Scientist: The target is a pyocin activator PrtN family protein from Pseudomonadota: MSISLREAFLDAILDGTLGKGLLVTRQEVIALFPGFSENYKKVFLSNSEMSTATHSPTYKKFTQRVSDGIYRVHPQVLVERLSEREQQLAG

The starting nanobody, numbered sequentially along its chain, is: QLQLVESGGGLVQAGGSLRLSCTASGSANYYGWFRQGPGKEREFVAVITTRDGSTYYVDSVKGRFTISRDNAKNTLYLQMNSLKSEDTAVYYCAAFGSGSSSHRLYWGKGTRVTVSS

Modelled complex:
């Protein structure tokens, strides 16, 4: 089974190989995931950005832009990714 | 295996304060507080990272709640001020990220906070 960019991204944050705490840069995403197209990596963080009105995460929307090219990942999605991994290992 | 034990919950009047504690038996990159109100799903409240000590809060608690950690005691705190009835929930300590069980999510059993009007 192939892993999605979302899964690879969240796992790298959880493993400590990507980002600084909750902060991640566009350039880090481009640099770290060679199995995905450059165009997809370039827009991944912005395409995953939460609504500015609610800042409530969904499965697909879980980043918040802090400054140009710098995003914060919502901690709830990290917890949900770990739950997904537990279900995937059991199934 | 990482164990988390919460304490400090109780009954408090609106406008009051409580401090929750969570003692951890191991280490993780992220420690957080989540809560589950009556009839609701568990929701994020606050997180602190061990890498640089940075914190992040859900909007509804910003300016009222403070997450902190005492590294020497391996204890996580949540200082809750200006409490409101909507803060009524079971509060759970969580630990996750890099460590001996980095693919695991650890929860405490929870501590109940009831805010009366």
């Amino acid at each position: 089974m192939s892993i999605s960019l979302r899964e690879a991204f969240l796992d790298a944050i959880l493993d400590g190989t990507l980002g600084k705490g909750l902060l991640v840069t566009r350039q880090e995403v481009i640099a770290l995931f060679p199995g995905f197209s450059e165009n997809y990596k370039k827009v991944f963080l912005s395409n995953s950005e939460m609504s500015t009105a609610t800042h409530s995460p969904t499965y697909k929307k879980f980043t918040q832009r802090v400054s140009d090219g710098i995003y914060r990942v919502h901690p709830q999605v990290l917890v949900e990714r770990l739950s997904e991994r537990e279900q995937q290992l059991a199934g | 295996q990482l164990q988390l034990v919460e304490s400090g919950g109780g009954l408090v009047q609106a406008g009051g304060s409580l401090r929750l504690s969570c003692t951890a038996s191991g280490s993780a990159n992220y420690y957080g507080w989540f809560r589950q109100g009556p009839g609701k799903e568990r929701e994020f409240v606050a997180v602190i990272t061990t890498r640089d000590g940075s914190t992040y809060y859900v909007d509804s608690v910003k300016g009222r709640f403070t997450i902190s950690r005492d590294n020497a005691k391996n204890t996580l705190y949540l200082q809750m001020n200006s409490l409101k009835s909507e803060d009524t929930a079971v509060y759970y300590c969580a630990a996750f990220g890099s460590g001996s069980s980095s693919h695991r999510l650890y929860w405490g059993k929870g501590t109940r906070v009831t805010v009366s009007s």

All structures and binding outcomes here are computed predictions, not measurements.

The first mutant changes the binder's Y to F at position 30 and T to M at position 49. Y30 hydrogen-bonds to the backbone of target G21 and rests against G21, L22 and L78, while T49 also meets G21. Does this pair undermine the starting design's predicted binding?

Colleague: Yes, severely, and no reliable binding pose emerges. Phenylalanine lacks tyrosine's hydrogen-bonding hydroxyl, and methionine may crowd target G21, so either could be responsible. The starting design remains our baseline.

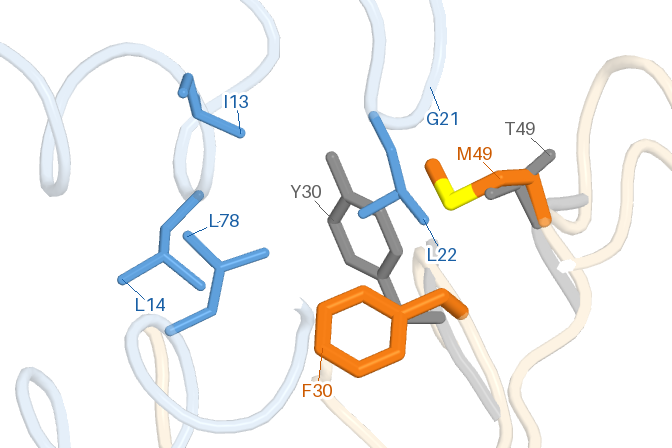
Y to F at position 30 and T to M at position 49 near target G21, L22 and L78, with old side chains gray, new ones orange and target residues blue. Here and below, any dashes link polar atoms that lie close in one sampled model; the text goes by what most predictions agree on, which may be fewer bonds.

Scientist: Next come F to Y at position 96 and G to N at position 97. F96 sits against target L78, V79 and L82, and G97 grazes target L14. Is predicted binding stronger or weaker?

Colleague: Much weaker, with no dependable placement. A hydroxyl may be unwelcome on that hydrophobic patch, or asparagine may not fit where glycine does.

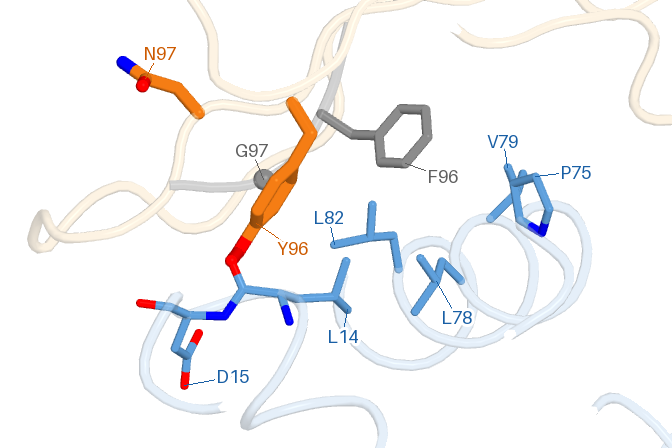
F to Y at position 96 and G to N at position 97, with target L14, L78, V79 and L82.

Scientist: Take F to W at position 96, S to N at position 98 and L to D at position 105. F96 and L105 share target V79 and L82, F96 also reaches L78, and S98 forms a backbone-to-backbone hydrogen bond with target L14. Could these weaken the interaction?

Colleague: Yes, a large loss is predicted, and the new contacts are uncertain. Putting a charged aspartate against hydrophobic side chains is a plausible cause, though the other mutations may contribute.

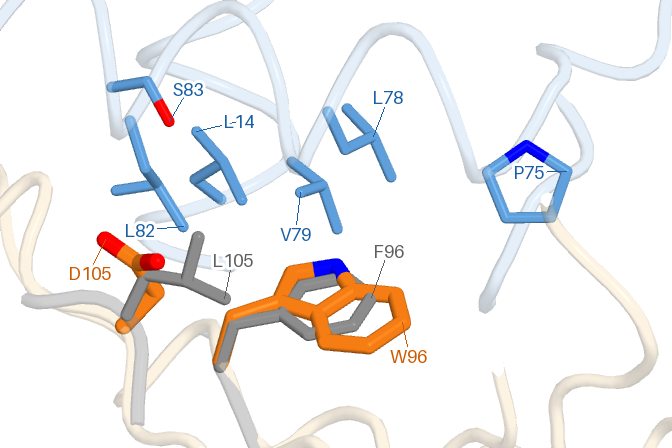
F to W at position 96 and L to D at position 105, with target L78, V79 and L82.

Scientist: Now T to V at position 49 and G to H at position 97. T49 leans on target G21, and G97 just reaches target L14. Do these undermine the baseline?

Colleague: Yes, predicted binding falls steeply, leaving no trustworthy pose. Valine is close to threonine in size, so I suspect the bulky histidine more, but the effects aren't separated.

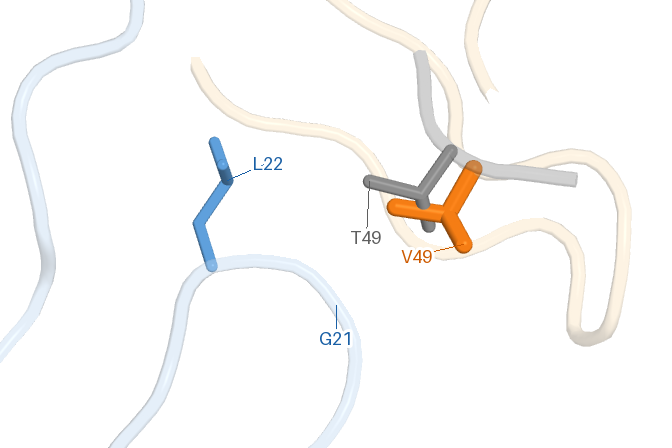
T to V at position 49, beside target G21 and L22.

Scientist: Consider Y to N at position 56 and L to P at position 105. Y56 lies against target L22, R72 and P75 and hydrogen-bonds to Q64, while L105 covers target V79 and L82. Should binding be stronger or weaker?

Colleague: Weaker, the prediction says, and the binder's position is unclear. Asparagine probably cannot span the surface the ring covers, and proline may distort the loop while giving up leucine's reach.

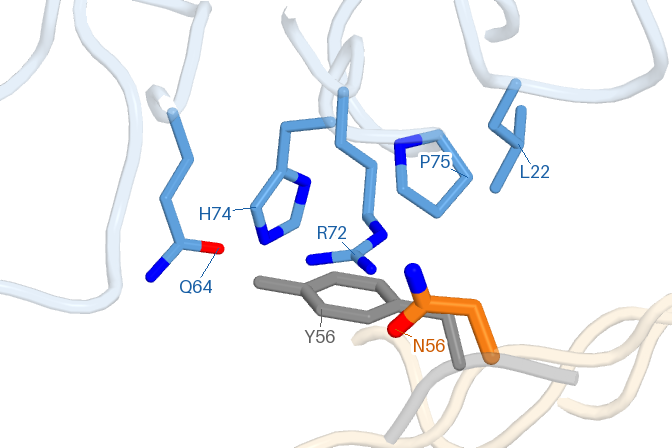
Y to N at position 56, among target L22, Q64, R72 and P75.

Scientist: What about Y to I at position 30 and S to N at position 102? Y30 engages target G21, L22 and L78, whereas S102 only brushes target L82 and R85. Could this weaken binding?

Colleague: Yes, it is expected to weaken greatly, with no convincing pose. Isoleucine is hydrophobic but has neither ring nor hydroxyl, which may matter more than the peripheral mutation.

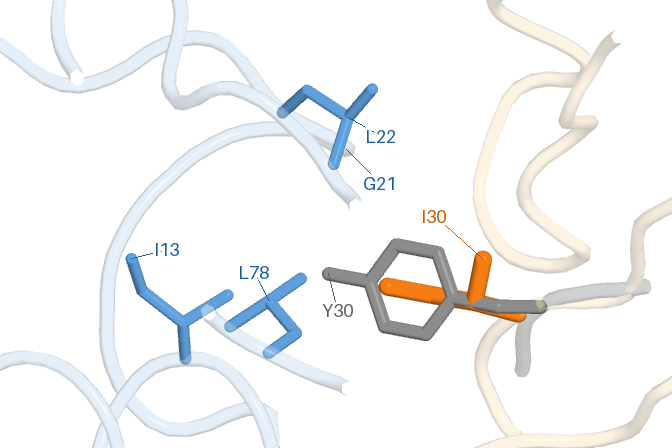
Y to I at position 30, near target I13, G21, L22 and L78.

Scientist: Try N to L at position 29 and S to L at position 98. N29 skims target L14 and G16, and S98 has its backbone bond to L14. Does this undermine what the baseline does well?

Colleague: No, predicted binding keeps pace, though the baseline stays as it is. Binder L29 lightly touches target I13, L14 and G16, and L98 only grazes L14, without the hydrogen bond. Elsewhere, binder R51 gains a hydrogen bond to the backbone of target G16, and Y56 meets target H74. Those gains may offset the loss.

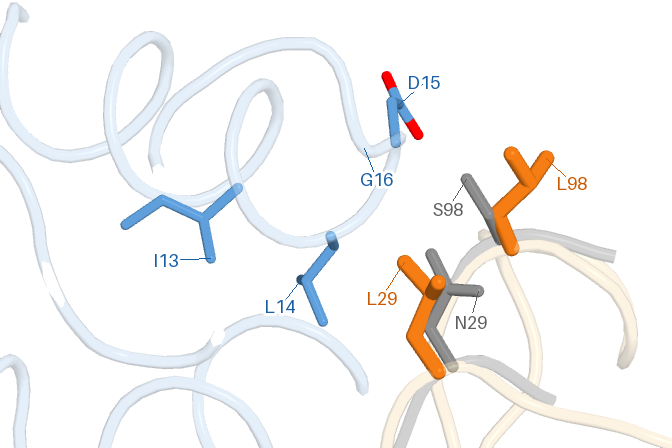
N to L at position 29 and S to L at position 98, with target I13, L14 and G16.

Scientist: Here is Y to E at position 30 with S to Y at position 98. Y30 bonds to target G21 beside L22 and L78, and S98 bonds to target L14. Which word fits the prediction, stronger or weaker?

Colleague: Weaker, by a wide margin, and the contacts can't be trusted. Glutamate's charge probably suits those leucines poorly, although the new tyrosine could also interfere.

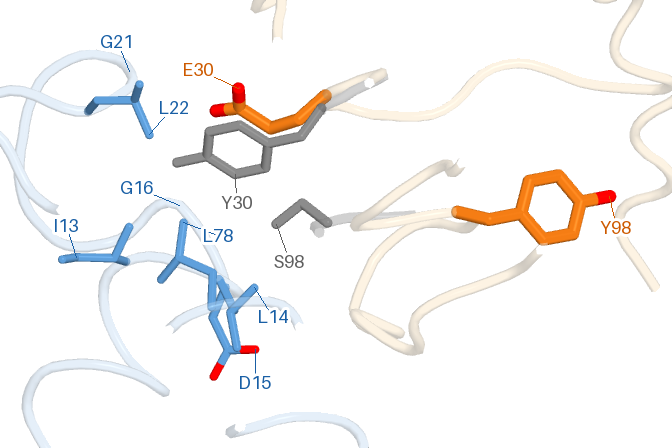
Y to E at position 30 and S to Y at position 98, with target L14, G21, L22 and L78.

Scientist: Suppose we change G to N at position 97 and S to D at position 102. G97 makes only glancing contact with target L14, as S102 does with target L82 and R85. Could that weaken the interaction?

Colleague: Yes, modelled binding drops sharply, with no clear pose. Such faint contacts don't explain it. Perhaps glycine permits a loop shape that other residues disturb.

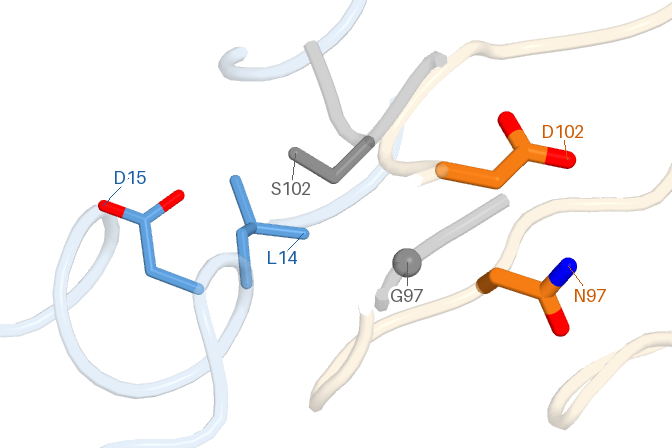
G to N at position 97 and S to D at position 102, with target L14 and D15.

Scientist: This mutant has Y to F at position 30, G to F at position 97 and H to D at position 103. Y30 bonds to target G21, G97 brushes target L14, and H103 skirts target L82, R85 and E86. Do they undermine predicted binding?

Colleague: Yes, badly, and the binder has no reliable placement. The missing hydroxyl, a ring replacing glycine, and an acid near target E86 are all possible causes.

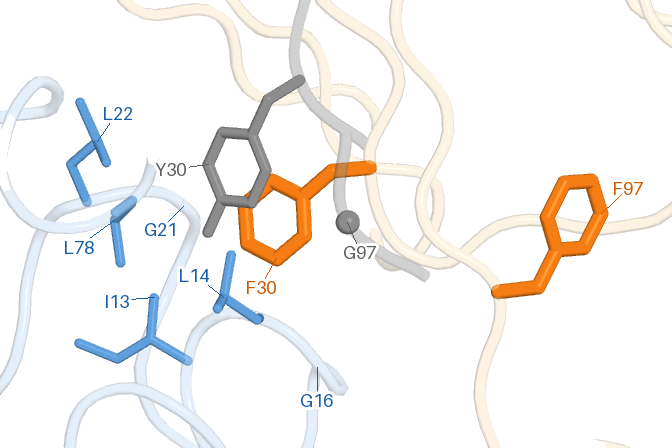
Y to F at position 30 and G to F at position 97, with target L14, G21, L22 and L78.

Scientist: Now Y to H at position 30 and S to L at position 98. The old residues hydrogen-bond to the target backbone at G21 and L14, respectively. Stronger or weaker?

Colleague: Predicted to be weaker, with an uncertain pose. Leucine at 98 is tolerated alongside leucine at 29, so suspicion falls on histidine, whose smaller, more polar ring may not reproduce tyrosine's contacts.

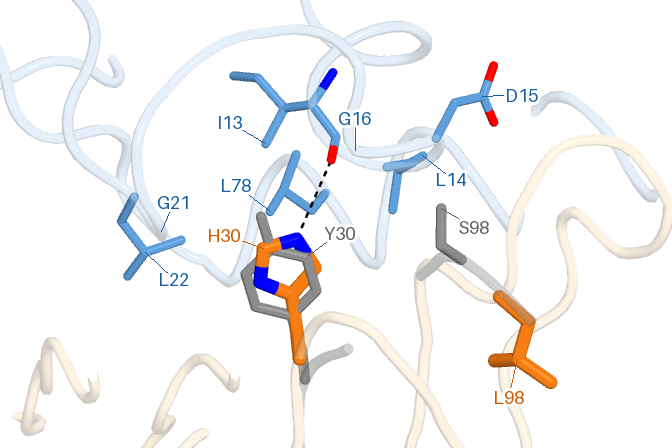
Y to H at position 30 and S to L at position 98, with target L14, G21, L22 and L78.

Scientist: Next, Y to K at position 30 and L to I at position 105. Y30 nestles against target G21, L22 and L78, and L105 against target V79 and L82. Could binding suffer?

Colleague: Yes, heavily in the prediction, which settles on no firm pose. A flexible, charged lysine seems a poor substitute for the ring, and isoleucine's different branching may add to the damage.

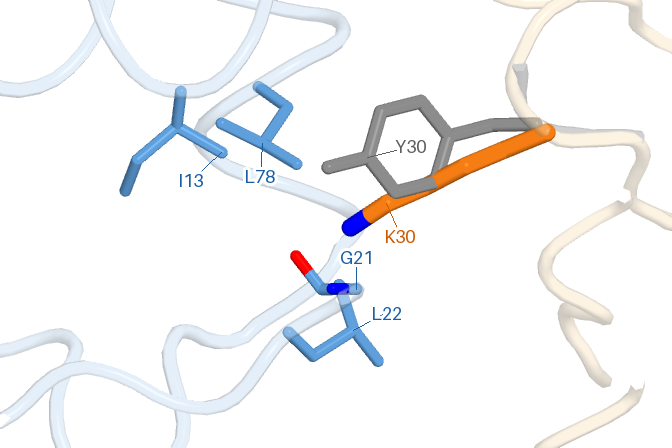
Y to K at position 30, near target I13, G21, L22 and L78.

Scientist: Pair that Y to K at position 30 with R to L at position 104 instead. Y30 has those same contacts, and R104 only brushes target L82 and E86. Does this undermine the baseline?

Colleague: Yes, computed binding is again far poorer and the pose unresolved. The shared lysine is the simplest explanation, though it never appears alone.

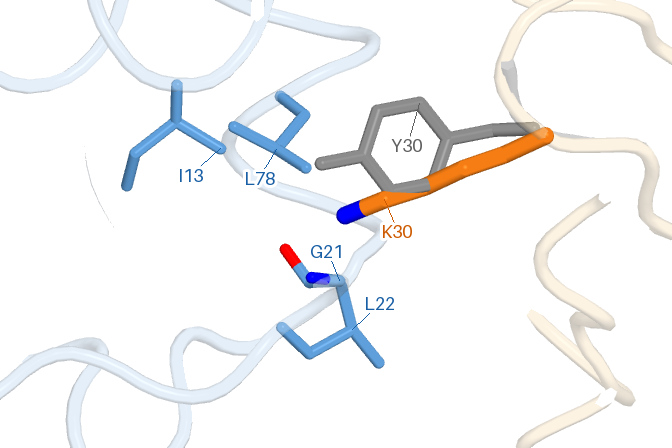
Y to K at position 30, with target G21, L22 and L78.

Scientist: How about Y to Q at position 30 and F to V at position 96? Both rings touch target L78, with Y30 also on G21 and L22, and F96 on V79 and L82. Is binding expected to be stronger or weaker?

Colleague: Far weaker, with no credible arrangement. Removing both rings probably leaves the hydrophobic surface around target L78 poorly covered.

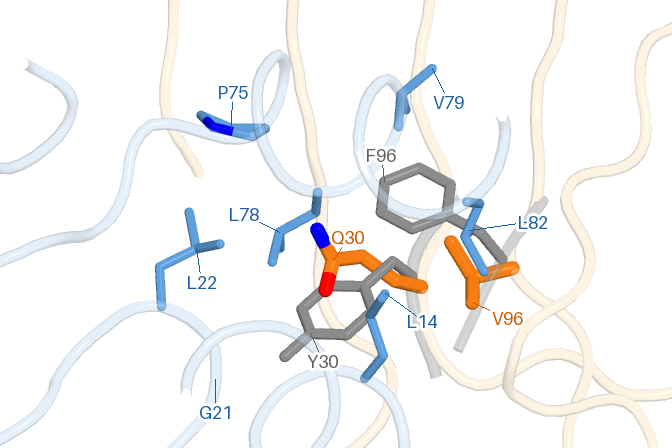
Y to Q at position 30 and F to V at position 96, with target G21, L22, L78, V79 and L82.

Scientist: Then take G to S at position 97 and R to G at position 104. G97 lightly meets target L14, and R104 lightly meets target L82 and E86. Could these weaken the interaction?

Colleague: Yes, the predicted loss is large, and there are no dependable contacts to explain it. Removing one glycine and adding another may alter the loop's preferred shape.

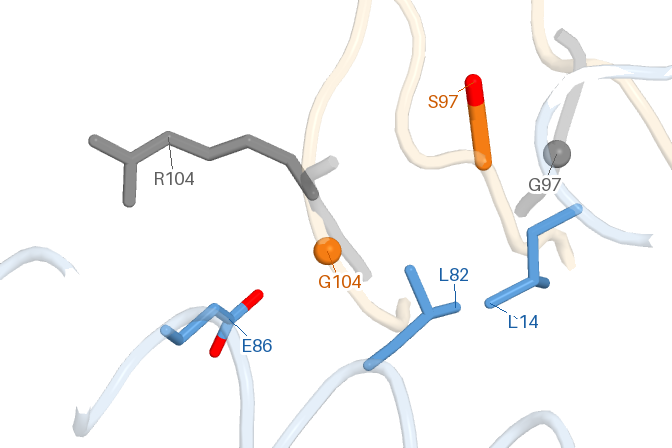
G to S at position 97 and R to G at position 104, with target L14, L82 and E86.

Scientist: Consider N to R at position 29 and S to G at position 98. N29 grazes target L14 and G16, and S98 bonds backbone to backbone with L14. Does this undermine the baseline's predicted binding?

Colleague: No, it builds on it, and this mutant becomes the baseline. Binder R29 settles against target G16, and G98 keeps the bond to target L14, which needs no side chain. Arginine's longer reach may help, but glycine's flexibility could too.

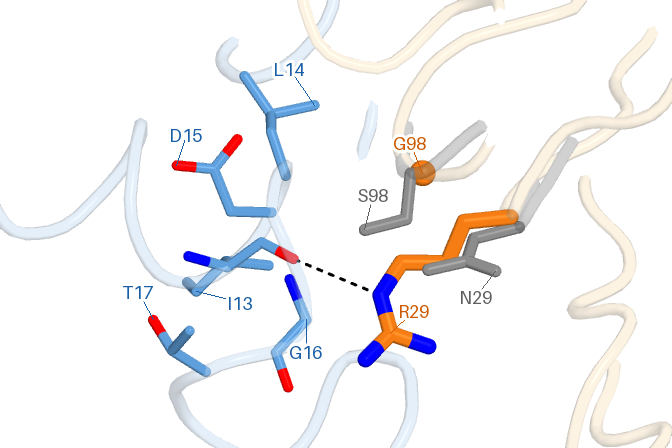
N to R at position 29 and S to G at position 98, with target L14, D15 and G16.

Scientist: On that baseline, change Y to M at position 31 and T to S at position 49. Y31 has no consistent target contact, and T49 rests on target G21. Stronger or weaker?

Colleague: Stronger in the prediction, so both mutations carry forward. M31 also lacks a lasting contact, S49 merely grazes target G21, and binder D52 loses contact with target K20. However, binder R29 now hydrogen-bonds to the backbone of target L18 and G19, and Y30 gains packing against target I13. The benefit looks indirect, perhaps from letting these neighbours sit closer to the target.

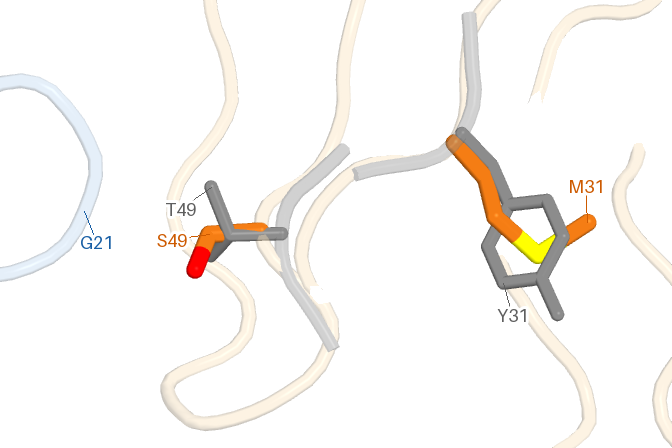
Y to M at position 31 and T to S at position 49, with target G21.

Scientist: Now add G to R at position 98, S to D at position 100 and H to S at position 103. G98 holds the backbone bond to target L14, S100 has no regular partner, and in this baseline H103 lies against target R85 and hydrogen-bonds to it. Could these weaken the interaction?

Colleague: Unlikely; they are predicted to strengthen it, making this the new baseline. R98 retains the backbone bond and lies against target D15. S103 touches target L14 and hydrogen-bonds to its backbone and to D15, while D100 has no consistent contact. Binder R104 gains a salt bridge with target E86, though F96 loses target L82. The new polar contacts plausibly outweigh the losses, but no single mutation can take the credit.

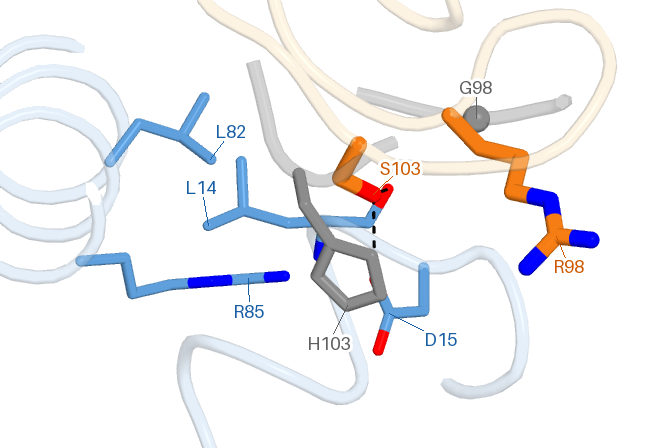
G to R at position 98 and H to S at position 103, with target L14, D15, L82 and R85.

Scientist: Which design is best overall?

Colleague: That one, with far better predicted binding than the start and a confidently modelled interface. It carries R29, M31, S49, R98, D100 and S103: QLQLVESGGGLVQAGGSLRLSCTASGSARYMGWFRQGPGKEREFVAVISTRDGSTYYVDSVKGRFTISRDNAKNTLYLQMNSLKSEDTAVYYCAAFGRGDSSSRLYWGKGTRVTVSS

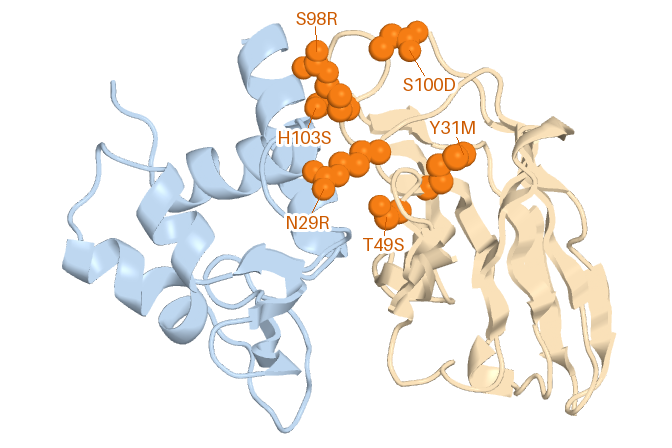
The whole final complex, with the target pale blue, the binder pale orange and side chains that differ from the start as orange spheres.

Scientist: So what does this target want from a binder?

Colleague: The predictions favor aromatic and hydrophobic cover for the target helix bearing P75, L78, V79 and L82, supplied by binder F34, F44, F96, L105 and W107. Beside it, they favor tyrosines that both pack and hydrogen-bond: Y30 against target I13, G21, L22 and L78, and Y56 against target L22, R72 and P75 with a bond to Q64.

Around that core, they favor polar partners. Binder R29 and R51 reach the target backbone between I13 and G19, the backbone at position 98 pairs with target L14, and a small serine at 103 bonds to target L14 and D15. Binder D59 bonds to target H55, and R104 complements target E86.

They argue against replacing Y30, putting a side chain on G97, shrinking Y56, or disturbing F96 and L105, particularly with polar or charged groups. These warnings are inferences from combined mutations. The predicted gains come from keeping that core and adjusting the residues around it.